Antibody substitutions against a ribosome silencing factor

The target is the ribosome silencing factor of Acinetobacter: MQAITKKQLLELVNAEVDKLIEDDETLVISDVKQEGHIFVFYADDLLNNPERIILAQEIIEKVEPLFRGKYILID

The starting antibody Fv, with heavy (HC) and light (LC) chains each numbered sequentially: VH: QVQLVQSGAEVKKPGASVKVSCKVSGYTIKDFYTHWVRQAPGKGLEWMGGFDVGDGEAIYAQKFQGRVTMTEDTSTDTAYMELSSLRSEDTAVYYCATELANPYIASDPLPWGRGTLVTVSS VL: QSALTQPPSASGSPGQSVTISCTGTSSDVGDLDGVSWYQQHPGKAPKLMIYEESYRPSGVPDRFSGSKSGNTASLTVSGLQAEDEADYYCSSYIDDSIARVFGTGTKVTVL

Predicted complex (target, then binder):
């Protein structure tokens, strides 16, 4: 596993998110917590728009496996 | 805007049952774990149980095991809590609350339902 | 049933800080997980102030902060204001299921 800062990890995660969303969609991962080998990602303000919750769930199910077990948060 | 809409107040006699509803307005209930929490007058919050959409089963607090049933109707996006064999100490406000059922993403939870007063009196 | 223990009351003058503890009291609770804090004014539904130990929902002032160490979580209310006078409850997951437990509650008084 590779050591990584929260800021660096969020940049990588949001880059993967950006590849998957349409030009008229927005989703930004604002924070992350590590629980063992998996990450739990946080996004602000999902509840004001039901389509964003659906989008967030679909995107994160594709993105989280790309990072699981590869990094250790140091901060 | 998404919100939790609960059924109206109920007055019951001891030994009866009550069924409280909680409609998830604006989202599909399948995206959420749904919890039921009650509060007797002047008392604290008490978790009664919740519905795990992942396995389609309810989990109950031991105190209520055998008296409570929690179900969901996905066609109407409505959760139900039924409490049987009511006693005077079951007089309380019953709240529903939800959380996003996803192990990898979290967000601000919805505000709780406004509560349903159930009064049990002889 | 397992409970989380909170002090029954806490108080402070306007502008001061108060800190409320929340401690697991049985082996069933163990280390706290997914800690939330709720504010409740009389006659109102509980309002979420903190979730996942330290996150504030949109609209909650940054003078509310949360932390956790082992089986003890803390809520700190800084810059105390009159509207902060309320009952406060913590909550935690019990195990690896969706089951939760609530704390005993703390009445905060603004002097």

Every structure and outcome here is a computer prediction, and nothing about binding has been measured.

Problem: How does the starting design, the first reference, respond to HC D31K with HC N102G?

Solution: Predicted affinity decreases. HC D31 in CDR-H1 and HC N102 in CDR-H3 only graze target Q57 in the reference. The mutant has no reliable pose, and such faint contacts do not explain the loss.

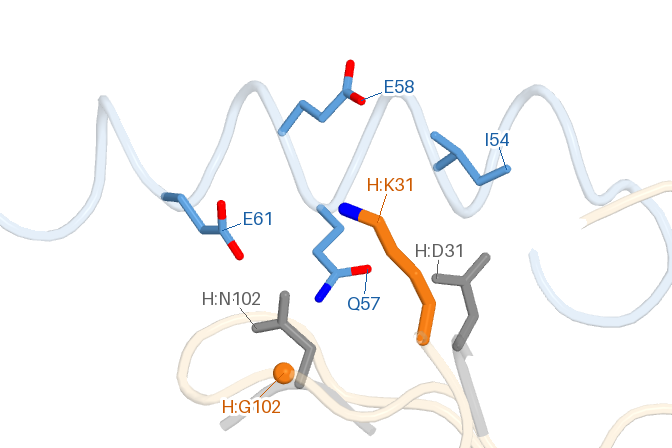
HC D31K and N102G near target I54, Q57 and E61, with old side chains gray, new ones orange and target residues blue. Dashes in these pictures mark polar contacts in a single prediction; the discussion ignores those that don't recur across predictions.

Problem: What do HC N102T and HC Y104M do together?

Solution: The pair is computed to be strongly unfavorable. HC Y104, in CDR-H3, lies against target I38 and E64 and pairs its backbone with target F41. Methionine may replace the ring poorly, but the pose is uncertain and either substitution could be responsible.

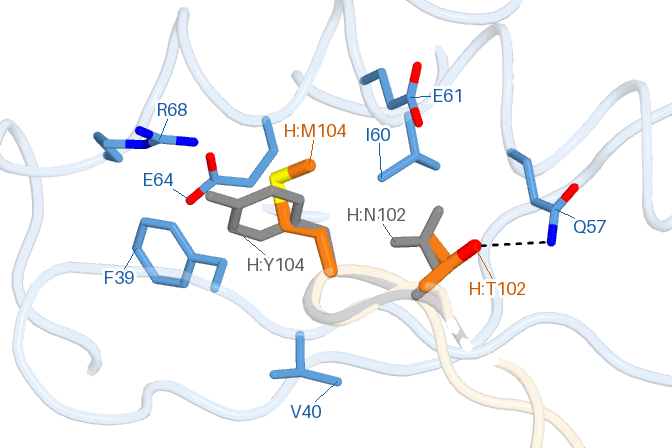
HC Y104M and N102T with target V40, Q57, E61 and E64.

Problem: What happens with HC A101V and HC S107L, both in CDR-H3?

Solution: They are predicted to be harmless, with no clear gain. HC 101 makes no lasting target contact either way. HC L107 keeps the serine's contact with target L46 and adds I53, a suitable hydrophobic match. Other contacts shift, and the salt bridge from LC E52 to target K33 goes, so gains and losses may cancel. The reference stays.

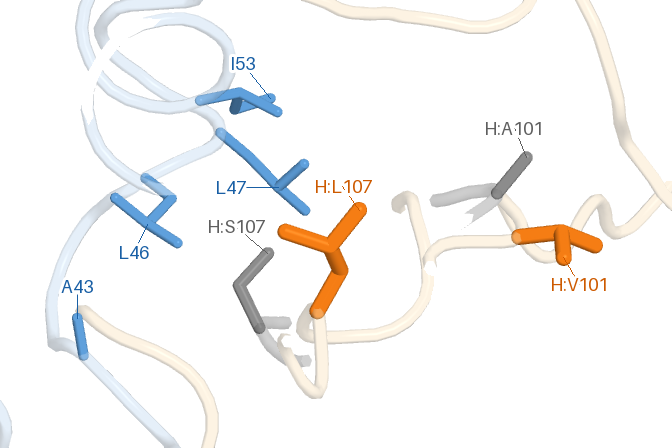
HC S107L and A101V with target L46, L47 and I53.

Problem: How does the mutant with HC L100G and HC S107G fare?

Solution: It underperforms in silico and cannot be placed with confidence. HC L100 brushes target I53 and Q57 in the reference, and HC S107 rests on L46. Two glycines remove those side chains and may loosen CDR-H3.

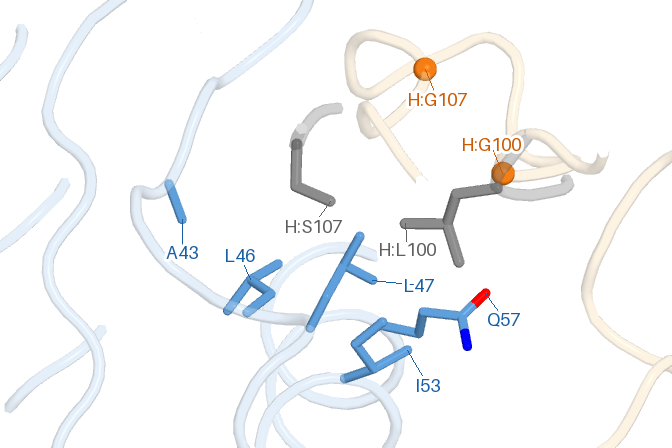
HC S107G and L100G overlaid on the reference pose, near target L46, I53 and Q57.

Problem: What is the effect of HC Y27R with HC Y104D?

Solution: Predicted affinity decreases sharply, and no dependable pose emerges. HC Y27, in CDR-H1, covers target L47, N49, P50 and I53 and hydrogen-bonds to the N49 backbone. Arginine probably suits that largely nonpolar patch badly, while aspartate at HC 104 could repel target E64. Their effects cannot be separated.

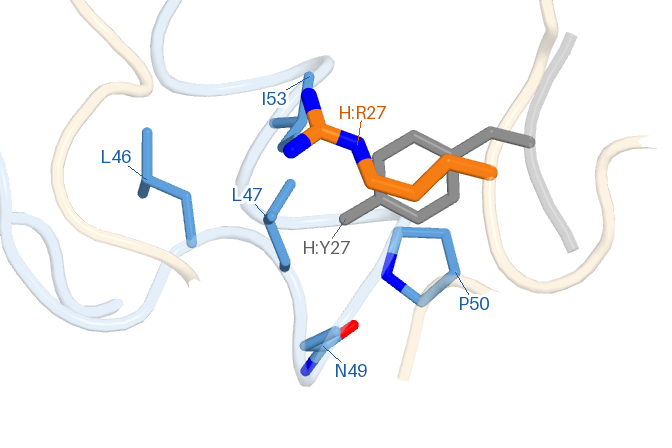
HC Y27R overlaid on the reference pose, beside target L47, N49, P50 and I53.

Problem: What follows from HC L100R with LC Y55F?

Solution: This mutant comes out far behind in the prediction, its pose unresolved. LC Y55, in CDR-L2, leans on target D31 and Y42 and hydrogen-bonds to that aspartate. Phenylalanine lacks the hydroxyl, and arginine brings charge near target I53, but neither can be blamed individually.

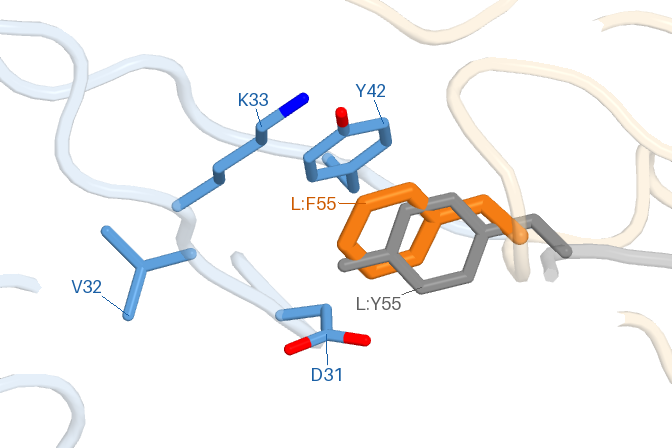
LC Y55F with target D31, K33 and Y42.

Problem: What does HC N102G do alone?

Solution: It is predicted to be very harmful, leaving no trustworthy pose. The asparagine's slight contact with target Q57 hardly accounts for this; glycine may instead unsettle the shape of CDR-H3.

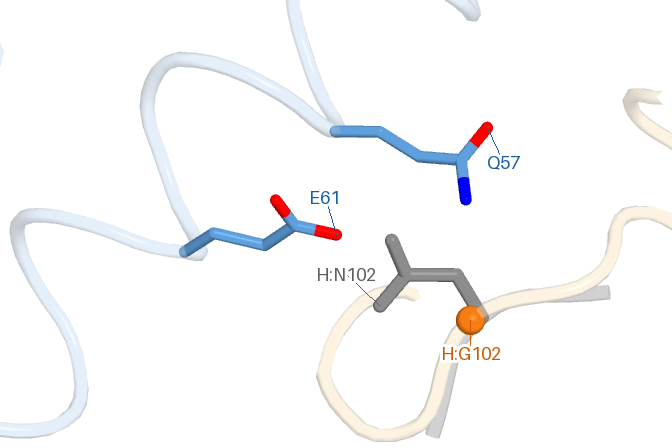
HC N102G near target Q57 and E61.

Problem: How do HC F32L and HC P103A compare with the reference?

Solution: Together they are computed to be unfavorable, and the pose becomes doubtful. HC F32 in CDR-H1 only skims target I53, as HC P103 in CDR-H3 does V40. These contacts explain little, though the two rings may help brace their loops.

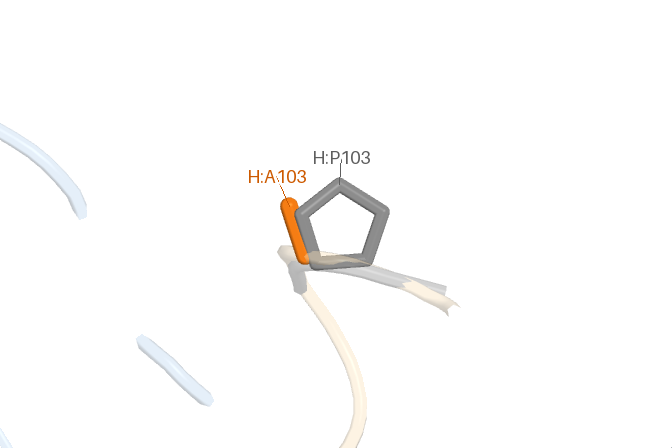
HC P103A, with no target residue close enough to draw.

Problem: What comes of HC S107E?

Solution: The mutant underperforms badly in silico, with no settled pose. The serine sits against target L46, where leucine is tolerated in an earlier pair. Charge beside a hydrophobic surface is therefore a likelier cause than size.

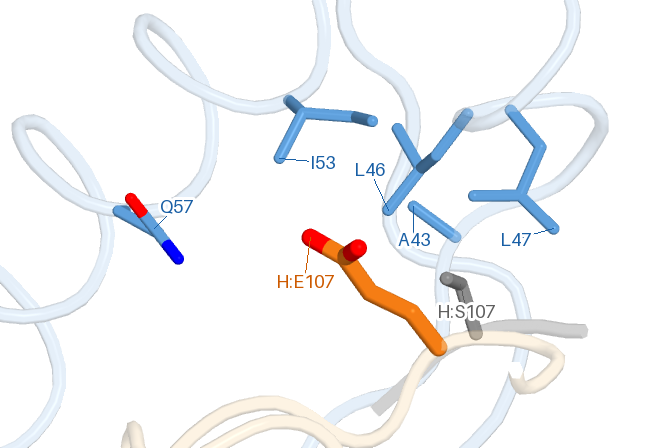
HC S107E with target L46, L47 and I53.

Problem: What does LC Y55M change?

Solution: Predicted affinity is essentially unchanged, and the reference stays. Methionine still touches target D31 and Y42 but loses the hydrogen bond to the aspartate, suggesting that this bond is dispensable.

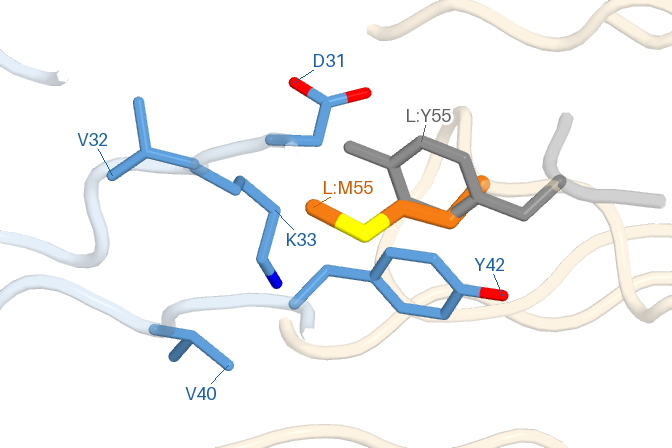
LC Y55M with target D31, K33 and Y42.

Problem: What results from HC I105W in CDR-H3?

Solution: It comes out behind in the prediction. The isoleucine nestles among target L46, A56 and I60. Tryptophan may be too bulky for this hydrophobic recess, although no firm pose is available to show it.

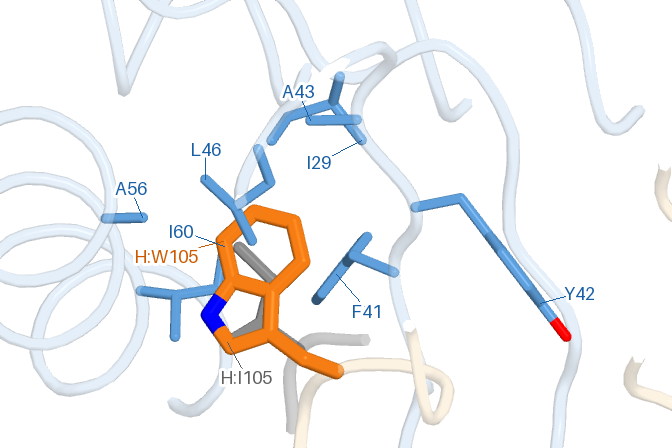
HC I105W with target L46, A56 and I60.

Problem: How does HC D31K fare with HC P109M?

Solution: Predicted affinity increases greatly, and this mutant becomes the reference. HC K31 grazes target Q57 just as the aspartate does, while HC M109, in CDR-H3, gives up the proline's faint contact with L47. Elsewhere, HC N102 gains a hydrogen bond to target E61, HC Y27 trades target L47 for I54, and LC Y51 picks up L47. The HC A106 backbone bond to target A43 and the HC S107 contact with L46 disappear. Lysine may suit this acidic target, or removing proline may let the loop resettle; neither is tested alone.

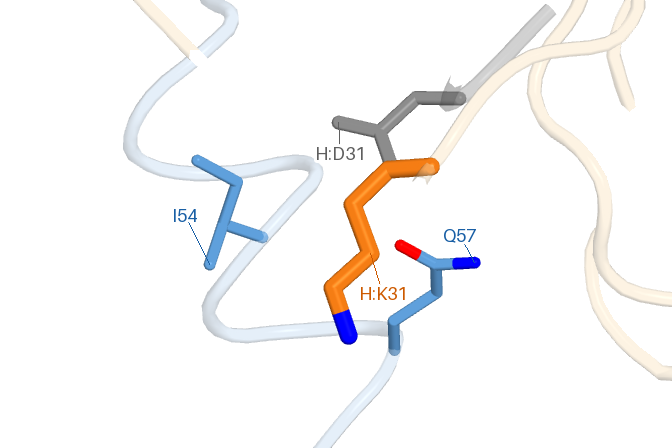
HC D31K near target I54 and Q57.

Problem: What is the effect of HC I105V?

Solution: It is predicted to be harmful. Isoleucine now touches target A56, Q57 and I60, whereas valine, one carbon smaller, reaches only I60. A salt bridge from LC E53 to target K33 also goes. Taken with the tryptophan result, this suggests a site that needs a close fit.

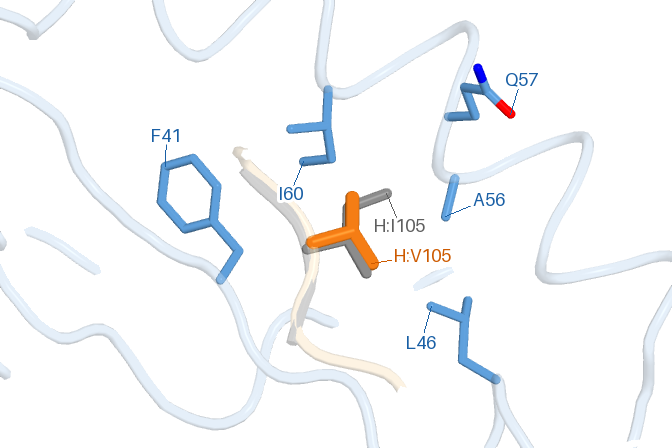
HC I105V with target A56, Q57 and I60.

Problem: What happens with HC A106E in CDR-H3?

Solution: Predicted affinity decreases. Glutamate keeps the alanine's backbone bond to target F41 and its contact with Y42, and adds V40. However, its charge lies close to target E35, and repulsion probably outweighs the extra packing.

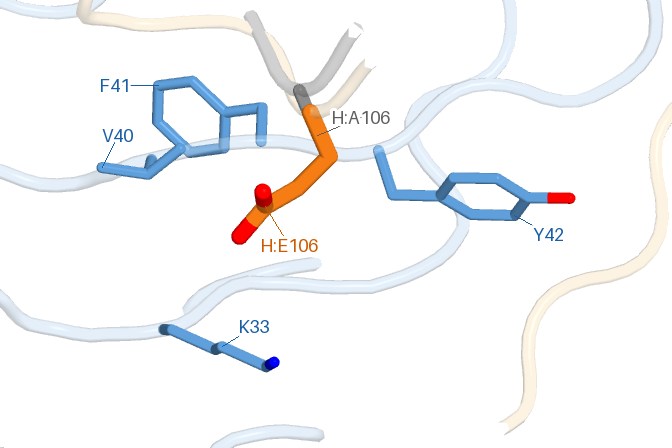
HC A106E with target K33, V40, F41 and Y42.

Problem: What do HC G26A and HC K31Y, both in CDR-H1, do together?

Solution: The mutant outperforms the reference in silico and replaces it. HC Y31 lies against target I54, whereas lysine only brushes Q57, and HC A26 lightly meets target P50, where glycine has no steady contact. Added nonpolar contact plausibly helps, even though LC D33 moves near the like-charged target E35. The credit cannot be divided between the substitutions.

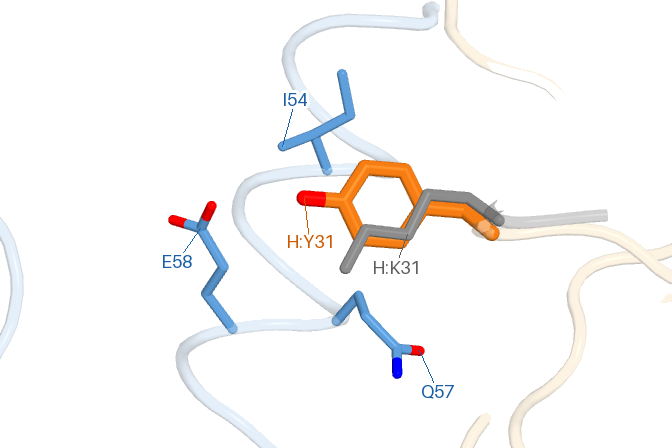
HC K31Y with target I54, Q57 and E58.

Problem: How does LC Y55H fare?

Solution: It is computed to be favorable and is carried forward. Histidine keeps the hydrogen bond to target D31 and the packing on Y42, but no longer packs on target D31 or K33. LC Y51 gains a hydrogen bond to target D44, HC L110 reaches N48, and the repulsion between LC D33 and target E35 disappears. The smaller polar ring may let the light chain sit better.

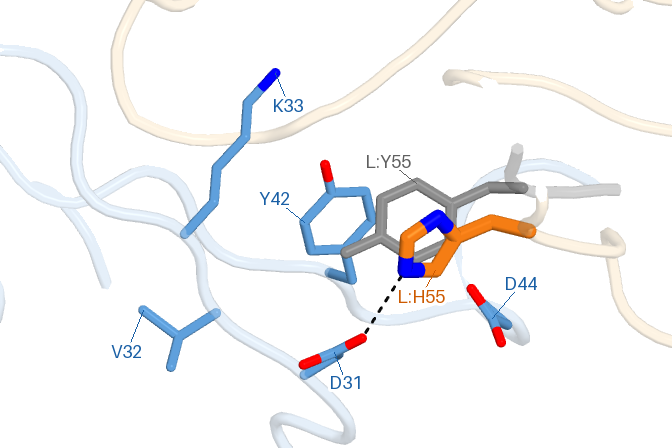
LC Y55H with target D31, K33, Y42 and D44.

Problem: What does HC P111D do in CDR-H3?

Solution: The mutant comes out behind in the prediction. Neither residue holds a target contact, so the effect is probably indirect. HC N102 loses a hydrogen bond to target Q57 and HC L110 leaves N48, perhaps because the proline supports the loop.

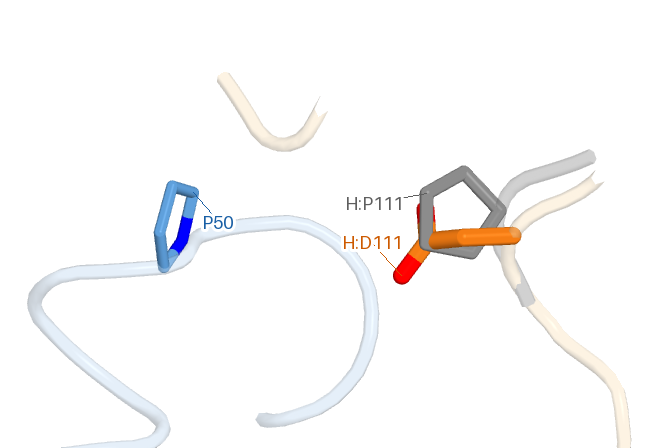
HC P111D near target P50.

The best design carries HC G26A, D31Y and P109M with LC Y55H. It has a confidently modelled interface and comes out far ahead of the start in the prediction: VH: QVQLVQSGAEVKKPGASVKVSCKVSAYTIKYFYTHWVRQAPGKGLEWMGGFDVGDGEAIYAQKFQGRVTMTEDTSTDTAYMELSSLRSEDTAVYYCATELANPYIASDMLPWGRGTLVTVSS VL: QSALTQPPSASGSPGQSVTISCTGTSSDVGDLDGVSWYQQHPGKAPKLMIYEESHRPSGVPDRFSGSKSGNTASLTVSGLQAEDEADYYCSSYIDDSIARVFGTGTKVTVL

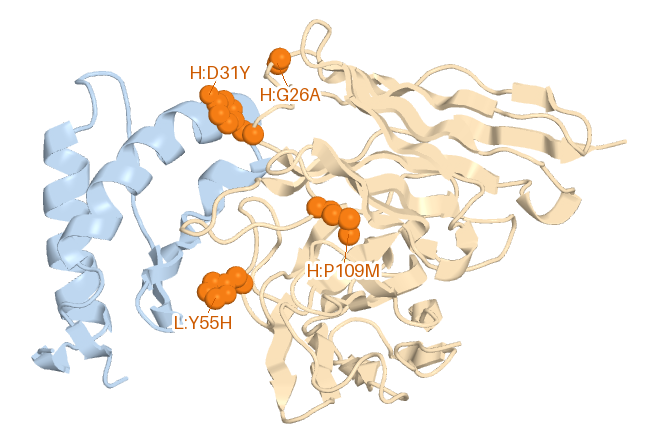
The final complex, with the target pale blue, the binder pale orange and side chains that differ from the start as orange spheres.

On the target's helices, the predictions favor nonpolar cover: aromatic HC Y27 on P50, HC Y31 and F32 on I54, HC L100 on I53, HC L110 on L47, and the medium-sized HC I105 on I60. Polar HC N102 hydrogen-bonds to target Q57 and E61. HC Y104 and A106 pair their backbones with target strand residue F41, while the tyrosine also covers I38 and bonds to R68. Around target Y42, the preferred light chain offers polar partners: LC H55 for target D31, LC E52 for K33, LC Y51 for D44 and LC S58 for D45.

The predictions disfavor glutamate at HC 106 or 107, glycine at HC 102, tryptophan or valine at HC 105, and aspartate in place of HC P111. Replacing HC Y27 or Y104 also looks risky, though those substitutions appear only in pairs.